# Shaping an antibody against a bacterial amidase

The target is N-acetylmuramoyl-L-alanine amidase from Lysinibacillus antri.

Target sequence: MSFISFHRNAAANPSANGVETFVFTINNSKSMPLATAIQKALVEIGFRNRGVKTANFHVLRETYSPAVLLEVGFISNTSDNMLFDSRFENIAKAIAGAIIGAVGKGSASAVKRCSACGQMIK

Starting antibody Fv, numbered sequentially along each chain: VH: QVQLVQSGAEVKKPGASVKVSCKASGYTFTSYAMHWVRQAPGQGLEWMGYITAKYGYKEYNQKFKDRVTMTRDTSTSTVYMELSSLRSEDTAVYYCARDDELAPGFAYWGQGTLVTVSS VL: DVVMTQSPLSLPVTLGQPASISCRSSQSLDDDYGDTELHWFQQRPGQSPRRLIYKVSNRASGVPDRFSGSGSGTDFTLKISRVEAEDVGVYYCSQESFTPDTFGGGTKVEIK

Backbone model:
């Protein structure tokens, strides 16, 4: 089972833009391929590539399953909001395709819509 | 290994357009965006924008938005940058550059294409 | 646009001695999550730029360990612990945290 947490980013400077994914550690042989596949797929939707990163988030640290956290563009950036709103179905398909390709069909997680829109959950 | 091979040098007159190509090999072309950066003689680097390879989405530096067009051809793994209404200050070496998935930034660079704009 | 200011513009160094290059941004590049898109590039004479350091302090593949980066906020530094002849060239910092991407004006390293 894979855990995917969906968020939208925010910044005081509205020129901050792009997509990033987080894993607990880059040495995780399960989470890194998943994060990389999702990151690449979202960049191809049109989001600026901010890269795959590590973060000590509670949700990433507390699971033995593959776990990633997605920041799907900045709510403070007009271009990112336009991409998110106008291409939402393509975004969903791209994420689903990346999950299937990275971890196989039998281990797909429950994918949830953003539970904390506009804020990073710490 | 990643290779980015650009088209040859060009000499243009003011008011003309130039189209520079960047042919990619050694990686899955449709998985990465391609950036364009230019360097005027004796000057620093200036970011022009990027294009995604699979669907062709673009972000341009506002400075060039009205004059630059980026395209790609997935069948030849080639990205193009076209700059119109050329002026003498557009004389520069034009580079294509690809980022990577762990650390965005210009990880791989083409050899550069000198575009000279003179009357 | 974020303005990136490098100093010095020219840096004559003696072989085997350390070198230090400063890059200052017009606004903080740090965010709450440690995402600082500050990078360093080397351009040898007649060559394309080459990435040295990404995200402040991470050496790119194939970059010798005599190169190191540090800094936060608005102030960043590239250090060469012992300069070698092959280190001659122009060094640029860049930021990619805010669109448009911007570069510093460059620091020319020369052997004196």

All structures and outcomes here are predictions from a structural model, plausible but never measured.

## Beside the heavy-chain contacts

Heavy M34L changes a CDR-H1 residue that has no steady contact with the target. Would ordering it give us a better binder than our baseline, the starting design?

Yes, it is predicted to be far better. The leucine makes no steady contact either, but the interface shifts. Heavy H35 now rests against target R48, heavy T52 hydrogen-bonds to the backbone of target E44, and heavy L102 reaches target M32, while contacts with target N17, N49 and G51 are lost. Leucine may fit differently beneath the loops and reposition them. This variant becomes the baseline.

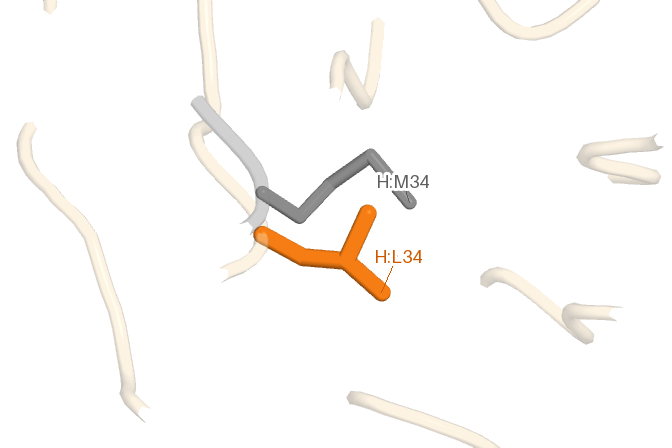
Heavy M34L, with no target residue near enough to draw; close-ups show old side chains in gray, new ones in orange and target residues in blue. Each close-up shows one of several predicted models, with close polar atoms joined by dashes; some don't hold up in repeat predictions, and the text doesn't count them.

## The loops around target R48 to R50

Take heavy P104S + light E96D + light F98M. The proline lies against target R50, the glutamate forms a salt bridge with target R48, and the phenylalanine covers target N13, S15 and A16. What does this combination do to affinity?

It sharply lowers predicted affinity. The aspartate keeps the bridge and the methionine covers the same patch, but the serine leaves target R50 and only grazes N49. The recently gained contacts of heavy H35 and T52 disappear, though others form. Losing proline's rigidity may loosen CDR-H3, but any of the replacements could contribute.

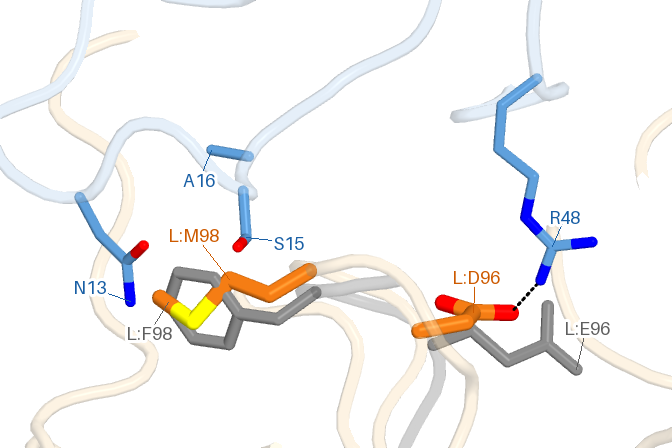
Light F98M + light E96D, with target N13, S15, A16 and R48.

Now consider heavy D99H + heavy E101K + light D101W. Heavy D99 hydrogen-bonds to target N49, heavy E101 touches target T36 and pairs with K40, and light D101 pairs with target R48. How does this variant fare against the baseline?

It fares far worse in the model, which cannot place it reliably on the target, so its contacts are unknown. Charge is a likely cause: two acids that faced positive target residues are gone, and one has become positive itself.

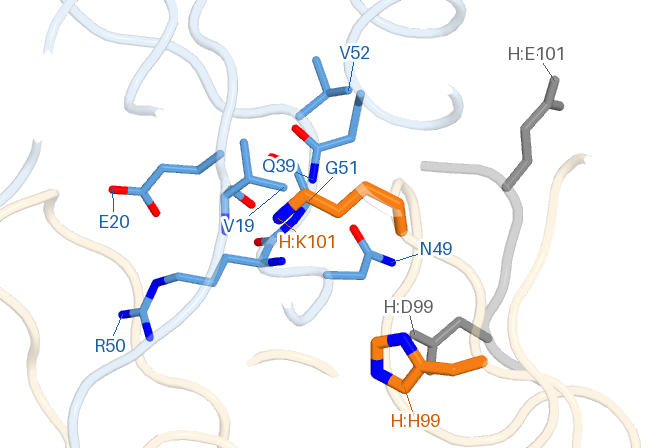
Heavy E101K + heavy D99H laid onto the baseline's pose, with target residues including E20, Q39, N49 and R50.

In heavy Y57F + heavy D100R + heavy P104L, the outgoing tyrosine touches target G46 and L83, the aspartate brushes target N49, and the proline meets target R50. Does the variant retain, exceed or fall short of the baseline's binding?

Its predicted binding falls far short, and no dependable bound arrangement emerges. An acid and the proline have again left CDR-H3, so altered charge or loop shape is plausible. We cannot separate out the loss of the tyrosine's hydroxyl.

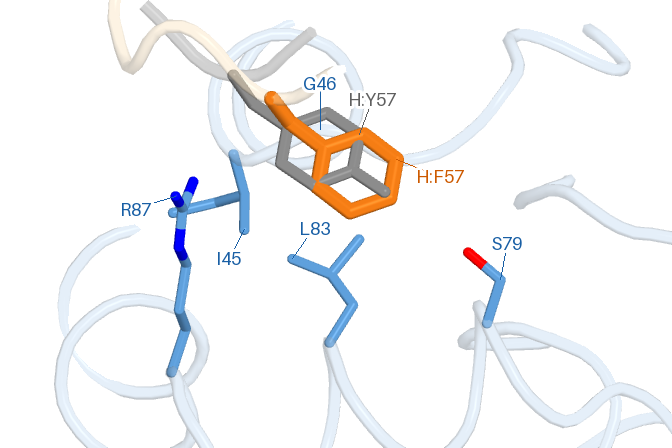
Heavy Y57F, with target I45, G46, S79, L83 and R87.

## The strand from target V52 to T54

Next comes heavy L102T + light D35H + light F98Y. The leucine touches target M32 and T36 and shares a backbone hydrogen bond with target V52. The aspartate lies against target K53, and the phenylalanine against target N13, S15 and A16. Is this likely to strengthen binding?

Yes, binding is predicted to improve. The threonine gives up target M32, keeps T36 and the backbone bond, and now nestles against V52. The histidine stays on target K53 and adds a hydrogen bond to the backbone of T54, while the tyrosine preserves the ring's contacts. A closer fit along the strand may explain the gain, though no single replacement can claim it. All three enter the baseline.

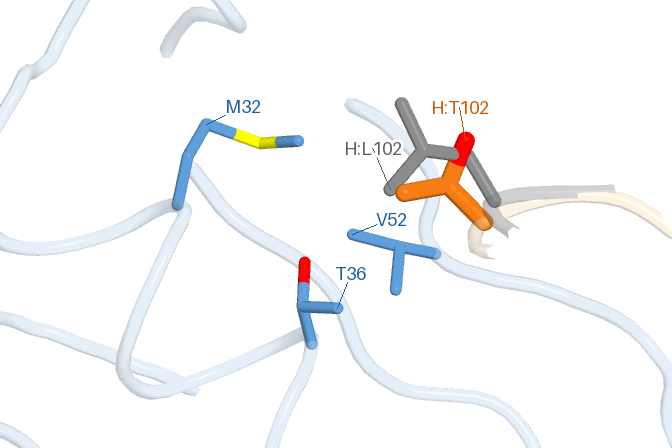
Heavy L102T, with target M32, T36 and V52.

Consider heavy A33N + heavy A103G + light H35N. The backbone of heavy A33 bonds to target E44, heavy A103 grazes target N49 and G51, and light H35 holds target K53 and T54. Would ordering this give us a better binder?

No, the prediction is a much worse one. Light N35 stays against target K53 but loses the bond to T54, and the glycine only brushes target N49. Heavy N33 bonds to the backbone of target V43 instead of to E44, and neighboring heavy Y32 loses contacts with target K40 and E44. New contacts elsewhere apparently fail to offset the disturbance at both strand and helix.

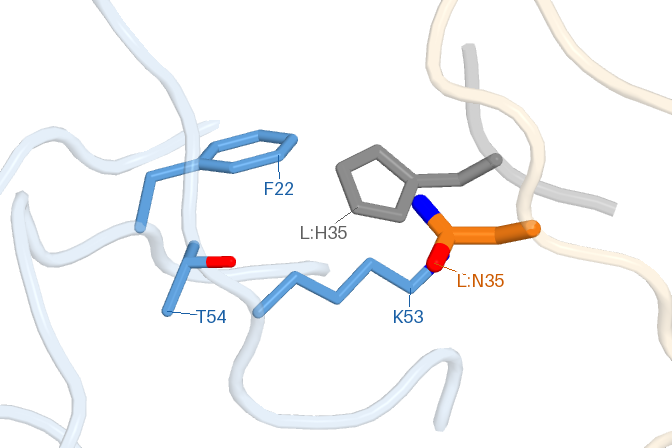
Light H35N, with target F22, K53 and T54.

## Target E44 and the neighboring loops

Heavy K54R replaces a lysine that leans on target E44 and hydrogen-bonds to it through its own backbone. What does this do to affinity?

It leaves predicted affinity about unchanged. Arginine stays against target E44 and forms a salt bridge, but the backbone bond is lost. One polar interaction may simply substitute for another. The baseline keeps lysine.

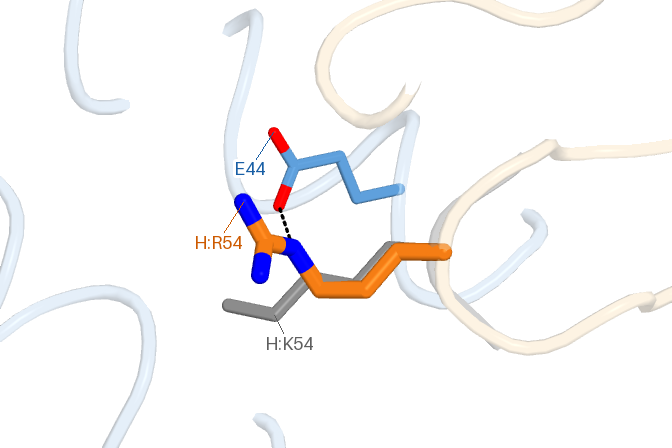
Heavy K54R, with target E44.

Now try heavy A53P + light E96D + light T99P. The alanine's backbone bonds to target E44, and the glutamate pairs with target R48. The threonine touches target S15 and N17, sharing a backbone hydrogen bond with S15. How does this variant fare?

It fares about equally in the prediction. Heavy P53, lacking a backbone NH to donate, has no steady contact, and the shorter aspartate scarcely reaches target R48. However, light P99 settles against target N17 and R48, while heavy S31 and K54 form new polar links to target E44. These gains may balance the losses. The baseline stands.

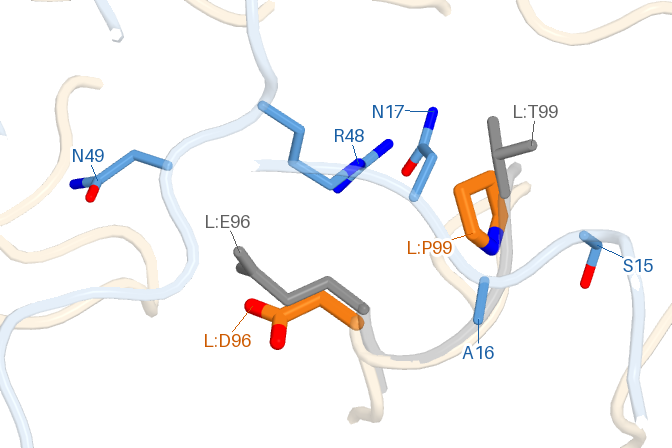
Light T99P + light E96D, with target S15, A16, N17, R48 and N49.

Heavy A33G removes just a methyl group from a residue whose backbone bonds to target E44. Does it retain, exceed or fall short of the baseline's binding?

It is predicted to fall short. Glycine only skims target E44, heavy Y32 and T52 lose their hydrogen bonds to that residue, and heavy H35 leaves target R48, although heavy E59 moves in. Alanine probably steadies a backbone shape that flexible glycine holds less well.

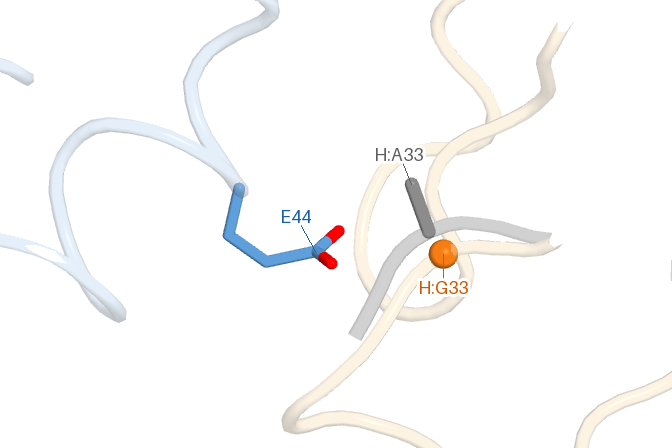
Heavy A33G, with target E44.

Heavy P104T + light E96D + light T99P revisits the light-chain residues that contact target R48, S15 and N17, this time alongside the proline on target R50. Is it likely to strengthen binding?

No, it is expected to weaken binding greatly. Heavy T104 still meets target R50, light D96 hardly reaches target R48, and light P99 touches target S15 and R48. The same light-chain pair was tolerated with heavy A53P, so suspicion falls on heavy P104T. Its contacts do not explain the drop, and a role for proline in shaping the loop remains an inference.

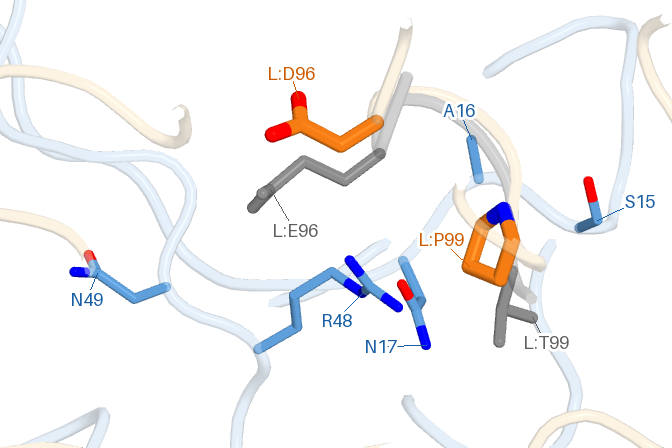
Light T99P + light E96D, with target S15, A16, N17, R48 and N49.

## The light chain's contacts and the interface edges

Light H35W puts a larger ring where histidine touches target K53 and bonds to the backbone of T54. Would ordering it give us a better binder?

No, the model expects an equivalent one. Tryptophan keeps both interactions and adds packing against target T54. Both rings offer a flat face and an NH donor, which may be all this site rewards. Histidine stays.

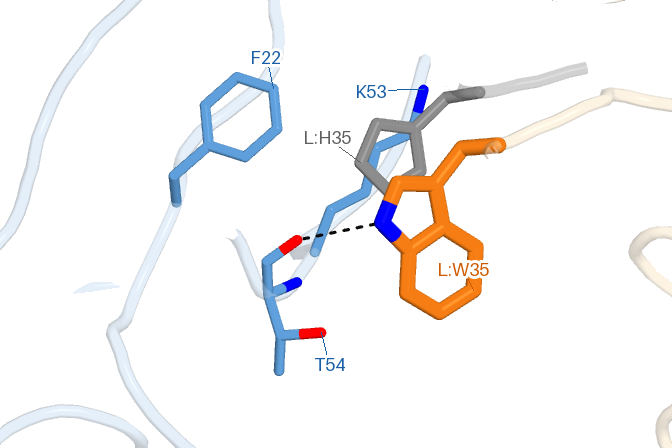
Light H35W, with target F22, K53 and T54.

Take light Y33N + light E37G + light D101N. The tyrosine grazes target N9, E20 and E71. The glutamate forms a salt bridge with target K53 while sitting near the like-charged E20, and the aspartate pairs with target R48. What happens to affinity?

Predicted affinity drops steeply, and the model finds no trustworthy placement. Removing two salt bridges probably costs more than any relief from repulsion near target E20.

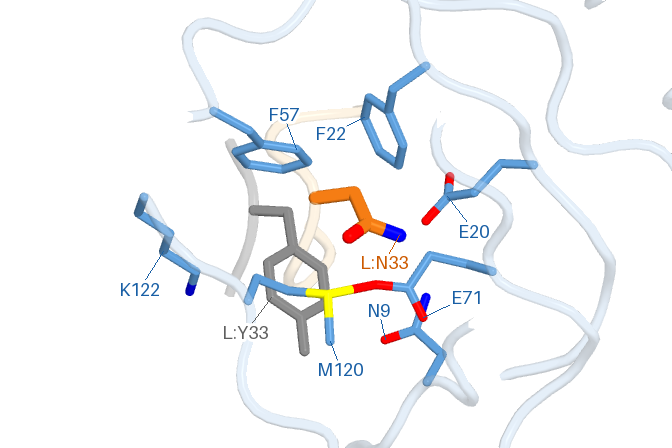
Light Y33N laid onto the baseline's pose, with target residues including N9, E20, F22, F57 and E71.

In heavy T30N + heavy S31N + light Y98T, both outgoing heavy-chain residues brush target E44, and the serine also brushes target K40. The tyrosine covers target N13, S15 and A16. How does this variant compare with the baseline?

It is predicted to fare far worse. The asparagines remain marginal contacts, while the threonine only skims target N13 and S15. Light Q27 also loses its hydrogen bond to target N13. The missing ring is the likeliest cause, though it is not tested alone.

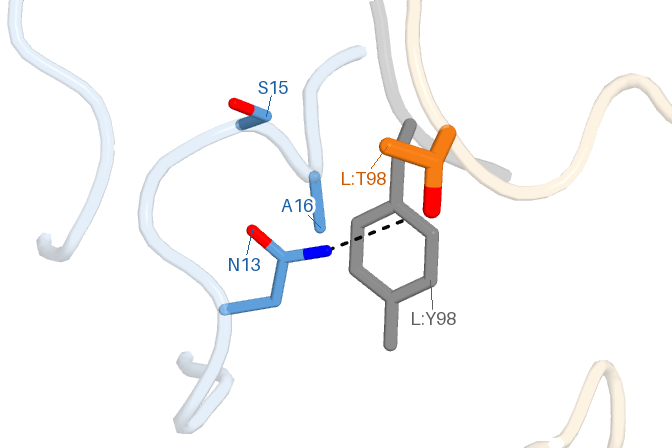
Light Y98T, with target N13, S15 and A16.

Light Y33Q changes only the tyrosine that grazes target N9, E20 and E71. Does it retain, exceed or fall short of the baseline's binding?

It retains about the same predicted binding, with glutamine resting against target F57. The ring seems dispensable here, which points toward the lost acids in the earlier variant containing light Y33N, although asparagine need not behave like glutamine. The baseline is unchanged.

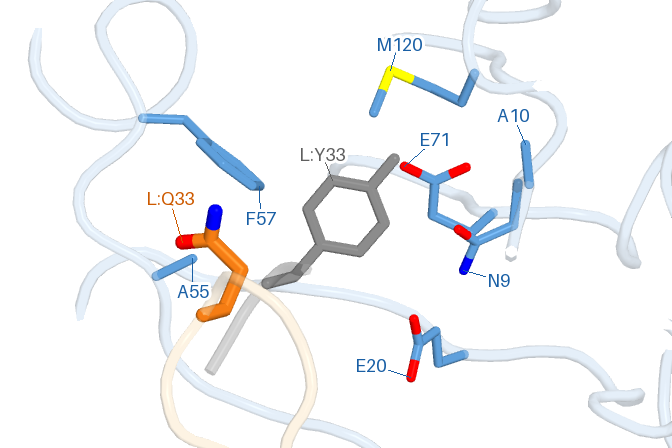
Light Y33Q, with target residues including N9, E20, F57 and E71.

## The whole interface

The best design carries heavy M34L + heavy L102T + light D35H + light F98Y and is predicted to bind far better than the start.

Its sequence: VH: QVQLVQSGAEVKKPGASVKVSCKASGYTFTSYALHWVRQAPGQGLEWMGYITAKYGYKEYNQKFKDRVTMTRDTSTSTVYMELSSLRSEDTAVYYCARDDETAPGFAYWGQGTLVTVSS VL: DVVMTQSPLSLPVTLGQPASISCRSSQSLDDDYGHTELHWFQQRPGQSPRRLIYKVSNRASGVPDRFSGSGSGTDFTLKISRVEAEDVGVYYCSQESYTPDTFGGGTKVEIK

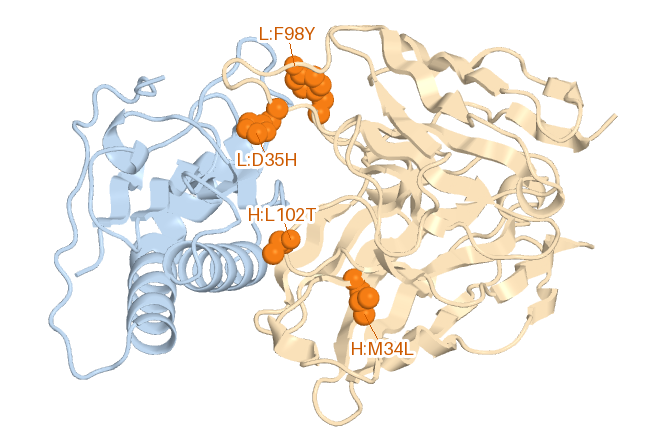
The final complex, with the target pale blue, the binder pale orange and side chains that differ from the start as orange spheres.

So what does this target want? The predictions favor acids facing its positive residues: heavy E101 at target K40, light D101 at target R48 and light E37 at target K53. Around target E44 they favor backbone hydrogen bonds, apparently supported by alanine at heavy 33 and leucine at heavy 34.

Along the target's V52 to T54 strand, the favored design pairs threonine at heavy 102 with a hydrogen-bonding ring at light 35. Over target N13 to A16, it places a large side chain at light 98. There is some latitude at heavy 54 and light 33.

The predictions argue against stripping several interface acids, putting glycine at heavy 33, shrinking light 98 or replacing heavy P104. Only the glycine warning rests on a lone replacement; the others are inferred from combinations.